A methionine, with its long, flexible and oily side chain, sits on a helix of the anti-sigma F factor antagonist from a Clostridiales bacterium. It shares a site with glycines, serines, other hydrophobic residues and several positive charges, and the binder here is a nanobody directed at that site.

Target: MGIYRVEEAVDLLTDNKRKGDILIVGLSGELDHHHSAEVRDALDRLLDDPSIRHMILNLRHLHFMDSSGIGVFMGRYKTIHKRGGQFSIANINSQLARILEMSGLYRILKVYDTVEQAIDGIRGESE

Starting nanobody: QVQLVESGGGLVQAGGSLRLSCAASGSIDDILWMGWYRQAPGKQRELVAAIYLNGSIEYGDFVKGRFTISRGNAKNTVYLQMNSLSVEDTAVYYCAALVLYGDKDVDKYWGQGTQVTVSS

Structure prediction before any mutation:
Amino acid sequence: MGIYRVEEAVDLLTDNKRKGDILIVGLSGELDHHHSAEVRDALDRLLDDPSIRHMILNLRHLHFMDSSGIGVFMGRYKTIHKRGGQFSIANINSQLARILEMSGLYRILKVYDTVEQAIDGIRGESE
Amino acid sequence: QVQLVESGGGLVQAGGSLRLSCAASGSIDDILWMGWYRQAPGKQRELVAAIYLNGSIEYGDFVKGRFTISRGNAKNTVYLQMNSLSVEDTAVYYCAALVLYGDKDVDKYWGQGTQVTVSS
Repeated sequence: MGIYRVEEAVDLLTDNKRKGDILIVGLSGELDHHHSAEVRDALDRLLDDPSIRHMILNLRHLHFMDSSGIGVFMGRYKTIHKRGGQFSIANINSQLARILEMSGLYRILKVYDTVEQAIDGIRGESE
Repeated sequence: QVQLVESGGGLVQAGGSLRLSCAASGSIDDILWMGWYRQAPGKQRELVAAIYLNGSIEYGDFVKGRFTISRGNAKNTVYLQMNSLSVEDTAVYYCAALVLYGDKDVDKYWGQGTQVTVSS
């Protein structure tokens, strides 16, 4: 039985990737209160694997986010933090940068220009 | 749904010390950060100190080692120890917190503020 929803395949989660204990997930489109529960559930299913210690969200194609998106980020941050790992985001645009600044979360959320820099940040910290 | 209650403000001579405290109460799942801002008459509100969920601490540039933020033994309580106070530290000091609910909702809360007055 195929349990495959077109919405999940098309707009919100893209190209999941594993590099050892690092999970890299792309988000695309819009992360708002209409989509936040679905994105939360999908990310949590990916994080069910306890061998995942670190997470990077690639936001290159995320064009819009509201405050419900902050909750999605912070919930997964807590999960990763409990495992002793790093939660990072990469490729944010100026709107997302302003939202993070206004919420006062730049001291908690590690933000990188690229996914490769985020990987380098994790490798340097965990050694 | 969160109340922030400050105490410890008052009048102090220059060179003196004060200790502010803030307790958060109400429906609280996780405090993402908690700390202190201040506002002097005619000036913008500015960060004094904050403690973040990951344990990191931030101070405003003007603090220069004179103030120390710490967590209390009581849950959801922070203190601000202010030493070597000068007239320029006269302001209303506000407790603030950013709270995460149920891994989905984020809200910022402010206390009513406590006056600190430093006399020369």

All structures and effects on binding are computed predictions, plausible but unmeasured. Numbering is sequential along each chain, not by an antibody scheme, and every mutation is in the binder.

## Variant 1: S56->W

After S56->W, the binder is predicted to hold the target more loosely than the starting design does. This CDR2 serine only grazes target R107, and with tryptophan no reliable pose emerges. The large ring may not fit there.

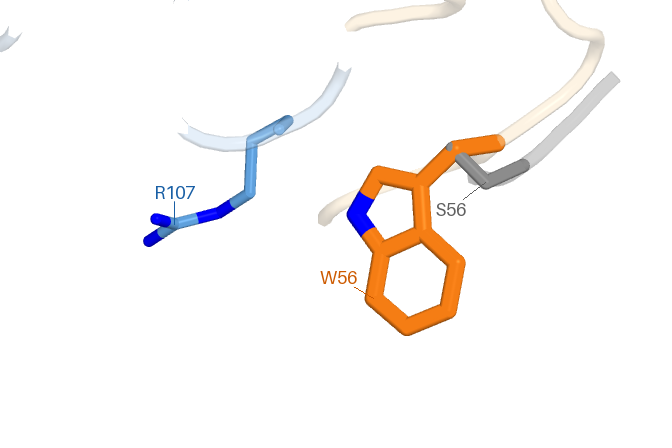
S56->W beside target R107, with the old side chain in gray, the new one in orange and the target's residues in blue. Each close-up shows one of several predicted models, with close polar atoms joined by dashes; the discussion ignores those that don't recur across predictions.

## Variant 2: Y52->E

With Y52->E, predicted binding deteriorates sharply. The CDR2 tyrosine lies against target R107 and I108. Glutamate could in principle pair with the arginine, but the complex becomes uncertain, suggesting that charge cannot replace the ring's packing.

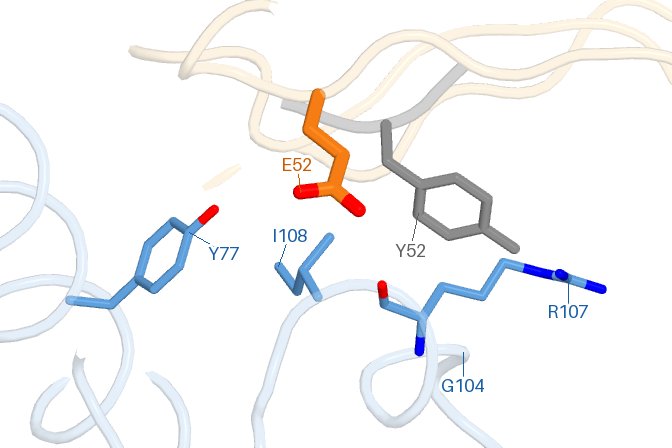
Y52->E with target Y77, G104, R107 and I108.

## Variant 3: D30->I

In our computational screen, D30->I is predicted to weaken binding greatly. D30 in CDR1 rests against target K78 and forms a salt bridge with it. Isoleucine cannot supply that charge, which may be why the binder finds no convincing position.

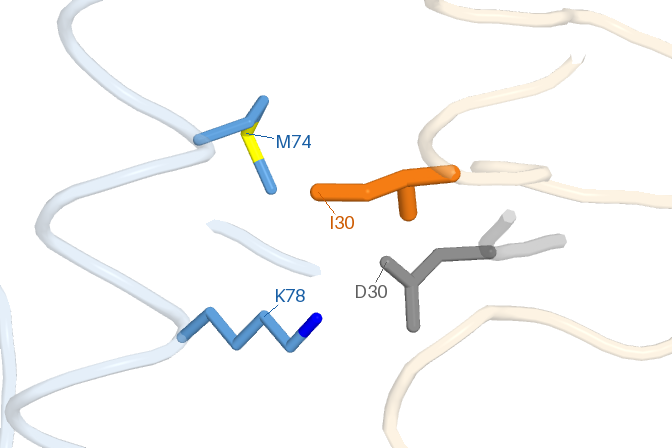
D30->I with target M74 and K78.

## Variant 4: Y52->Q

Y52->Q gives a far looser predicted hold than the starting design has. The packing against target R107 and I108 again gives way to an uncertain complex. Since glutamine is neutral, the missing ring is the likelier problem in both substitutions.

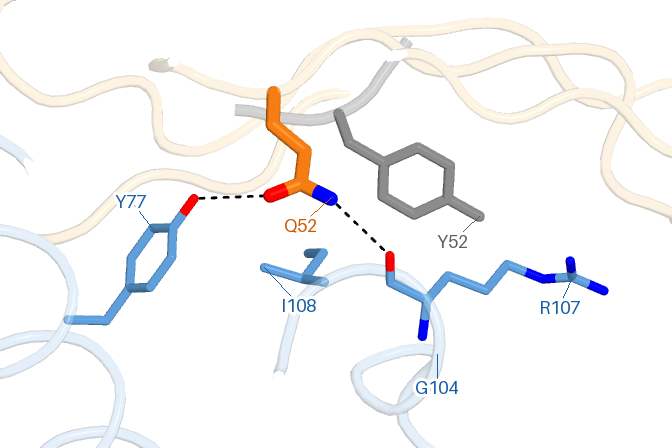
Y52->Q with target Y77, G104, R107 and I108.

## Variant 5: Y101->F

Computed binding remains comparable after Y101->F. Neither ring at this CDR3 position keeps steady contact with the target. Elsewhere, binder K108 gains a hydrogen bond to the backbone of target M102, while binder L32 loses contact with target L105. The starting design remains the best so far.

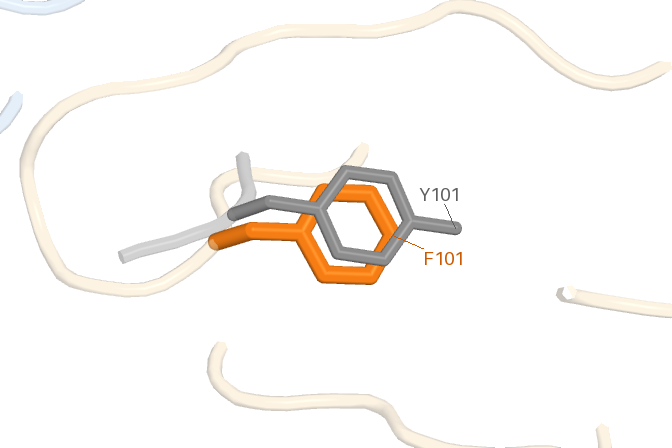
Y101->F, with no target residue close enough to draw.

## Variant 6: D105->Y

D105->Y is predicted to strengthen binding. The CDR3 aspartate has no steady contact, whereas tyrosine brushes target S67, S68 and G71. Binder V106 now packs against target S67 and forms a backbone-to-backbone hydrogen bond with it, and binder L100 reaches target G71, although binder L53 eases off target Y77.

Small residues leave a helix's backbone accessible, so the tyrosine may help by settling the whole loop against this stretch. Y105 is carried forward.

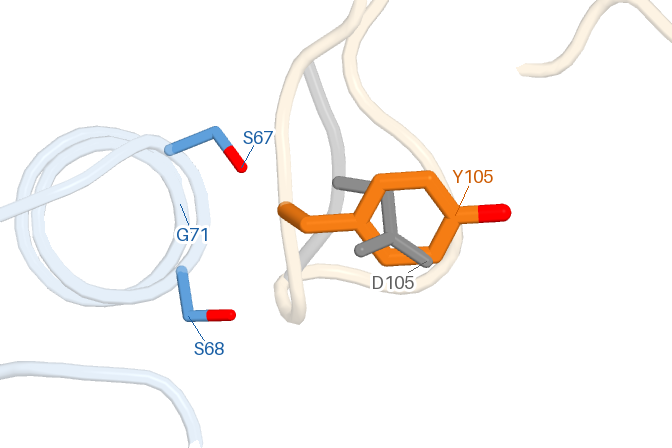
D105->Y with target S67, S68 and G71.

## Variant 7: D30->K

After D30->K, the modelled hold is far looser than in the best design so far. A salt bridge to target K78 is exchanged for likely repulsion, and no dependable pose results. Together with the isoleucine result, this points to a need for negative charge.

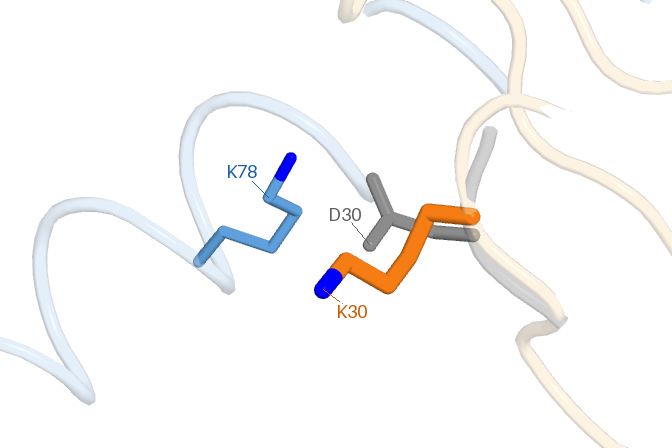
D30->K with target K78.

## Variant 8: W33->R/K104->E/V106->S

Predicted binding deteriorates severely with W33->R/K104->E/V106->S. Beforehand, W33 in CDR1 hydrogen-bonds to the backbone of target S103 and lies against target G104. In CDR3, K104 meets target R40, and V106 meets target S67 and I70. The mutant cannot be placed confidently. Lost hydrophobic surface is a plausible cause, but no single mutation can be blamed.

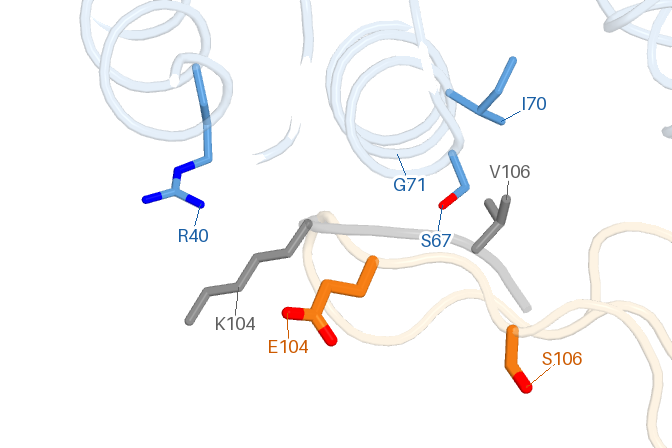
K104->E/V106->S with target R40, S67, I70 and G71.

## Variant 9: L32->F

The screen predicts much weaker binding for L32->F. This CDR1 leucine nestles against target M74 and L105, while phenylalanine leaves the pose unresolved. Both are hydrophobic, so the difficulty probably lies in the ring's size and shape.

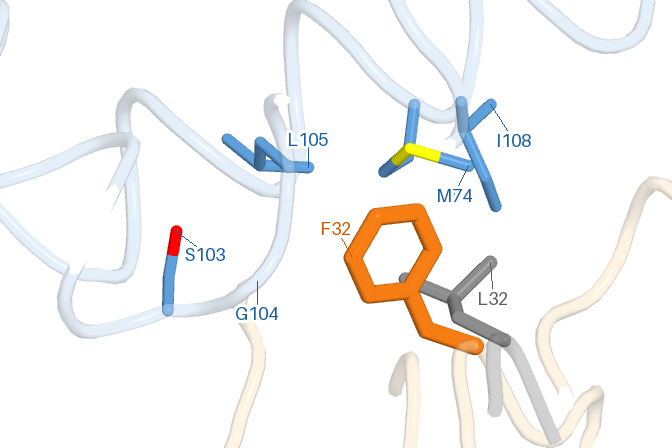
L32->F with target M74, S103, G104, L105 and I108.

## Variant 10: Y52->F

After Y52->F, the binder is expected to hold on about as tightly as the best design so far. Phenylalanine preserves the packing against target R107 and I108, which suggests that the ring matters and the hydroxyl is dispensable. The mutation is not kept.

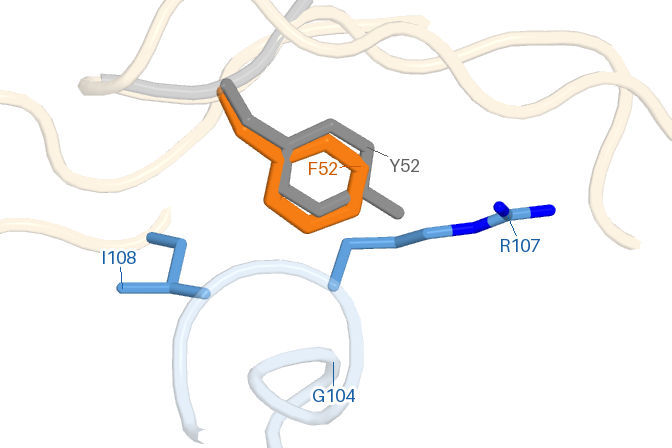
Y52->F with target G104, R107 and I108.

## Variant 11: D103->W

Modelled binding falls steeply with D103->W. The CDR3 aspartate sits against target G75 and, like binder D30, forms a salt bridge with target K78. Tryptophan removes the charge and adds bulk close to the helix, and either could explain the lack of a credible pose.

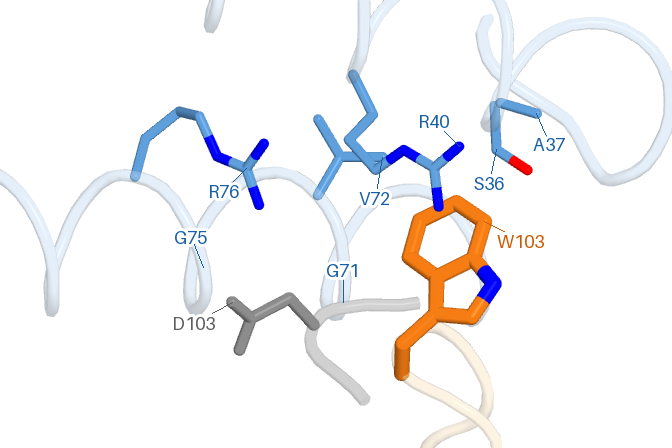
D103->W with target residues including R40, G71, V72, G75 and R76.

## Variant 12: L100->T/Y105->H/K108->M

L100->T/Y105->H/K108->M is predicted to weaken binding greatly. Before these CDR3 mutations, L100 covers target G71 and M74, Y105 skims the target helix, and K108 hydrogen-bonds to the backbone of target M102. Afterwards the arrangement is uncertain. Shorter, polar threonine may cover the methionine poorly, but its effect is not isolated.

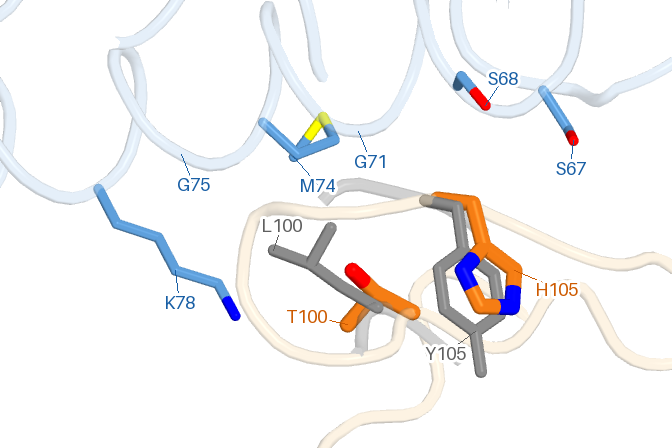
L100->T/Y105->H with target S67, S68, G71, M74, G75 and K78.

## Variant 13: L53->I/V99->I/K104->R

With L53->I/V99->I/K104->R, the predicted hold is tighter than in the best design so far. Each new residue behaves like its predecessor: I53 lightly touches target Y77 and I108, I99 has no steady contact, and R104 lies against target R40.

Binder W33 gains a hydrogen bond to the backbone of target G104. Meanwhile, binder L32 loses target L105, and binder N54 and E58 lose their hydrogen bond and salt bridge to target R107. These contacts do not clearly explain the gain. All three mutations are carried forward.

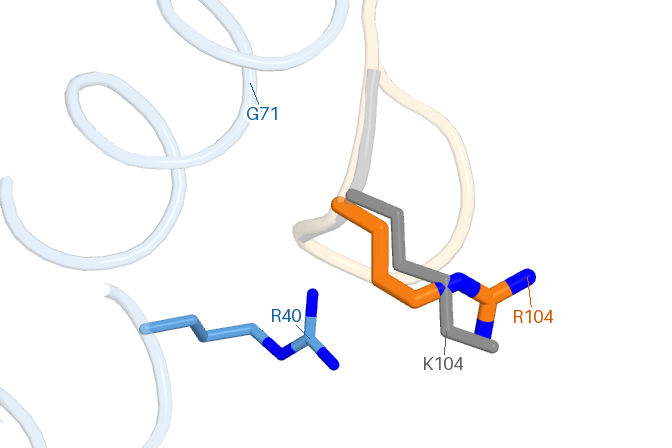
K104->R with target R40 and G71.

## Variant 14: W33->G

Computed binding deteriorates sharply after W33->G. Tryptophan lies over target S103 and G104 and hydrogen-bonds to their backbone, whereas glycine makes no lasting contact. Binder L98 and L100 also lose their packing with target S103 and G71, respectively. New contacts from binder I53 and N54 apparently cannot make up for the missing indole.

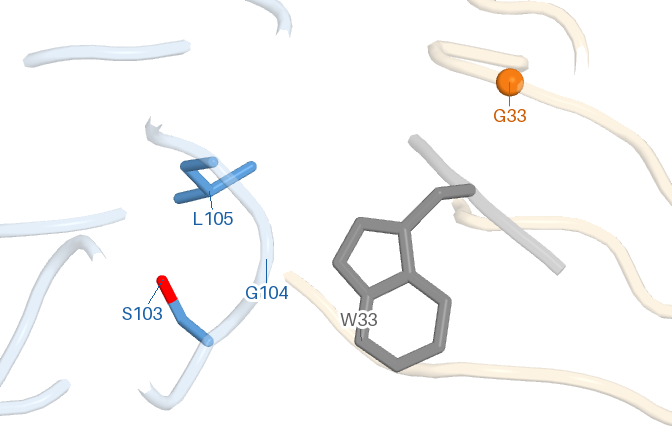
W33->G with target S103, G104 and L105.

## Variant 15: Y101->H

The screen predicts stronger binding for Y101->H. Neither residue touches the target steadily, so the effect is presumably indirect. Binder D30 and I53 gain packing against target K78 and I108, respectively, and binder N54 recovers its bond to the backbone of target R107. Binder W33 and D103 lose hydrogen bonds to target G104 and R76. H101 is carried forward.

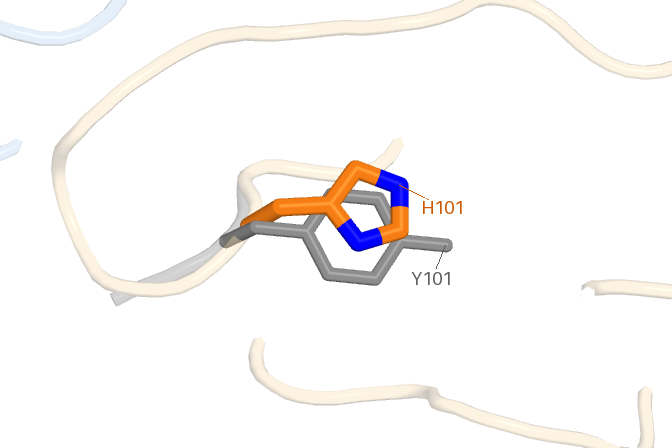
Y101->H, with no target residue near enough to show.

## Variant 16: K108->E

After K108->E, the modelled hold is about as tight as in the best design so far. The lysine by now only grazes target M102, and glutamate has no steady contact, which may be why reversing the charge matters little. Binder K108 stays.

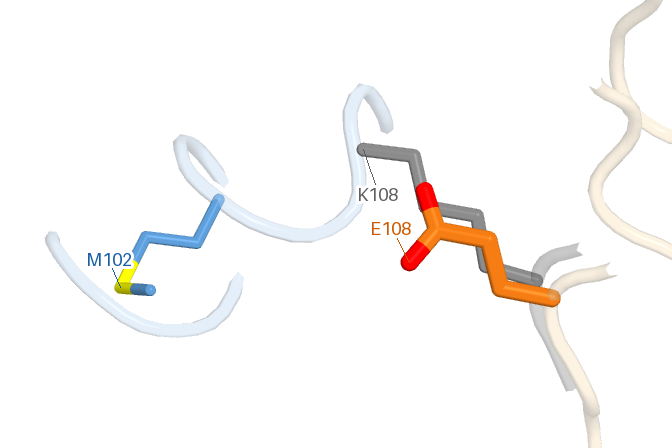
K108->E with target M102.

## Variant 17: I57->L

Predicted binding remains comparable with I57->L. The CDR2 isoleucine has no steady contact at this stage, and leucine merely brushes target R107, consistent with a peripheral position. The mutation is not kept.

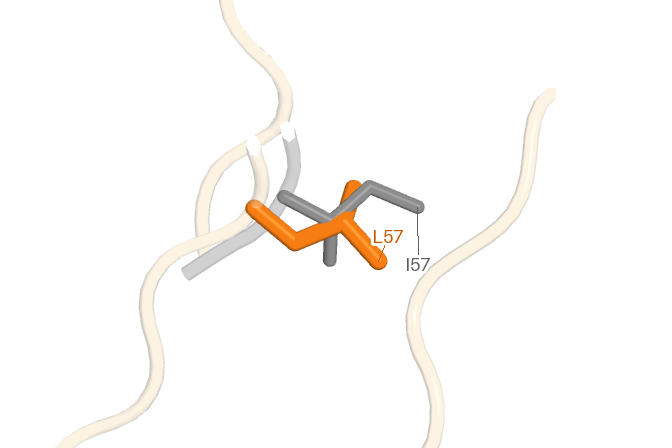
I57->L, with no target residue within drawing range.

## What the target wants

The best design overall is variant 15, carrying L53->I/V99->I/Y101->H/K104->R/D105->Y. It is predicted to bind far better than the start, with moderate confidence in its interface.

Final nanobody: QVQLVESGGGLVQAGGSLRLSCAASGSIDDILWMGWYRQAPGKQRELVAAIYINGSIEYGDFVKGRFTISRGNAKNTVYLQMNSLSVEDTAVYYCAALILHGDRYVDKYWGQGTQVTVSS

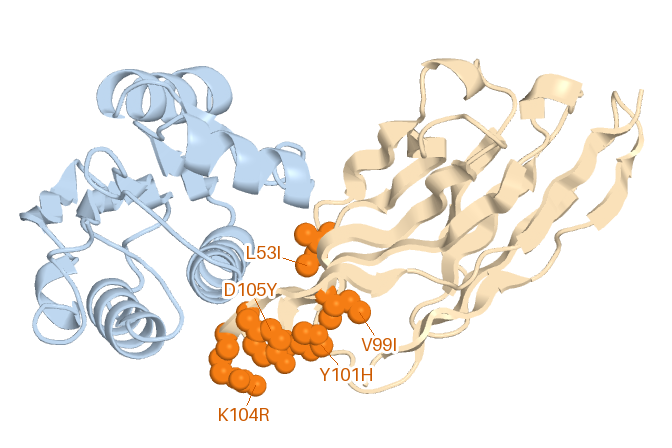
The final complex, with the target in pale blue, the binder in pale orange and side chains that differ from the start as orange spheres.

The predictions favor aspartates at binder positions 30 and 103 to pair with target K78, tryptophan at binder position 33 against the backbone of target S103, and tyrosine or phenylalanine at binder position 52 against target R107 and I108. Binder N54 and E58 add polar contacts to that arginine. Aliphatic side chains suit the hydrophobic patch: binder L32 and L100 cover target M74, binder L98 meets target L105, and binder V106 meets target I70, although only L32 is tested alone.

The predicted gains come from around this core, through binder Y105, H101 and the combined conservative mutations. The predictions argue against removing the acids that face target K78, giving up the rings at binder positions 33 and 52, or placing bulky aromatics at binder positions 32, 56 and 103.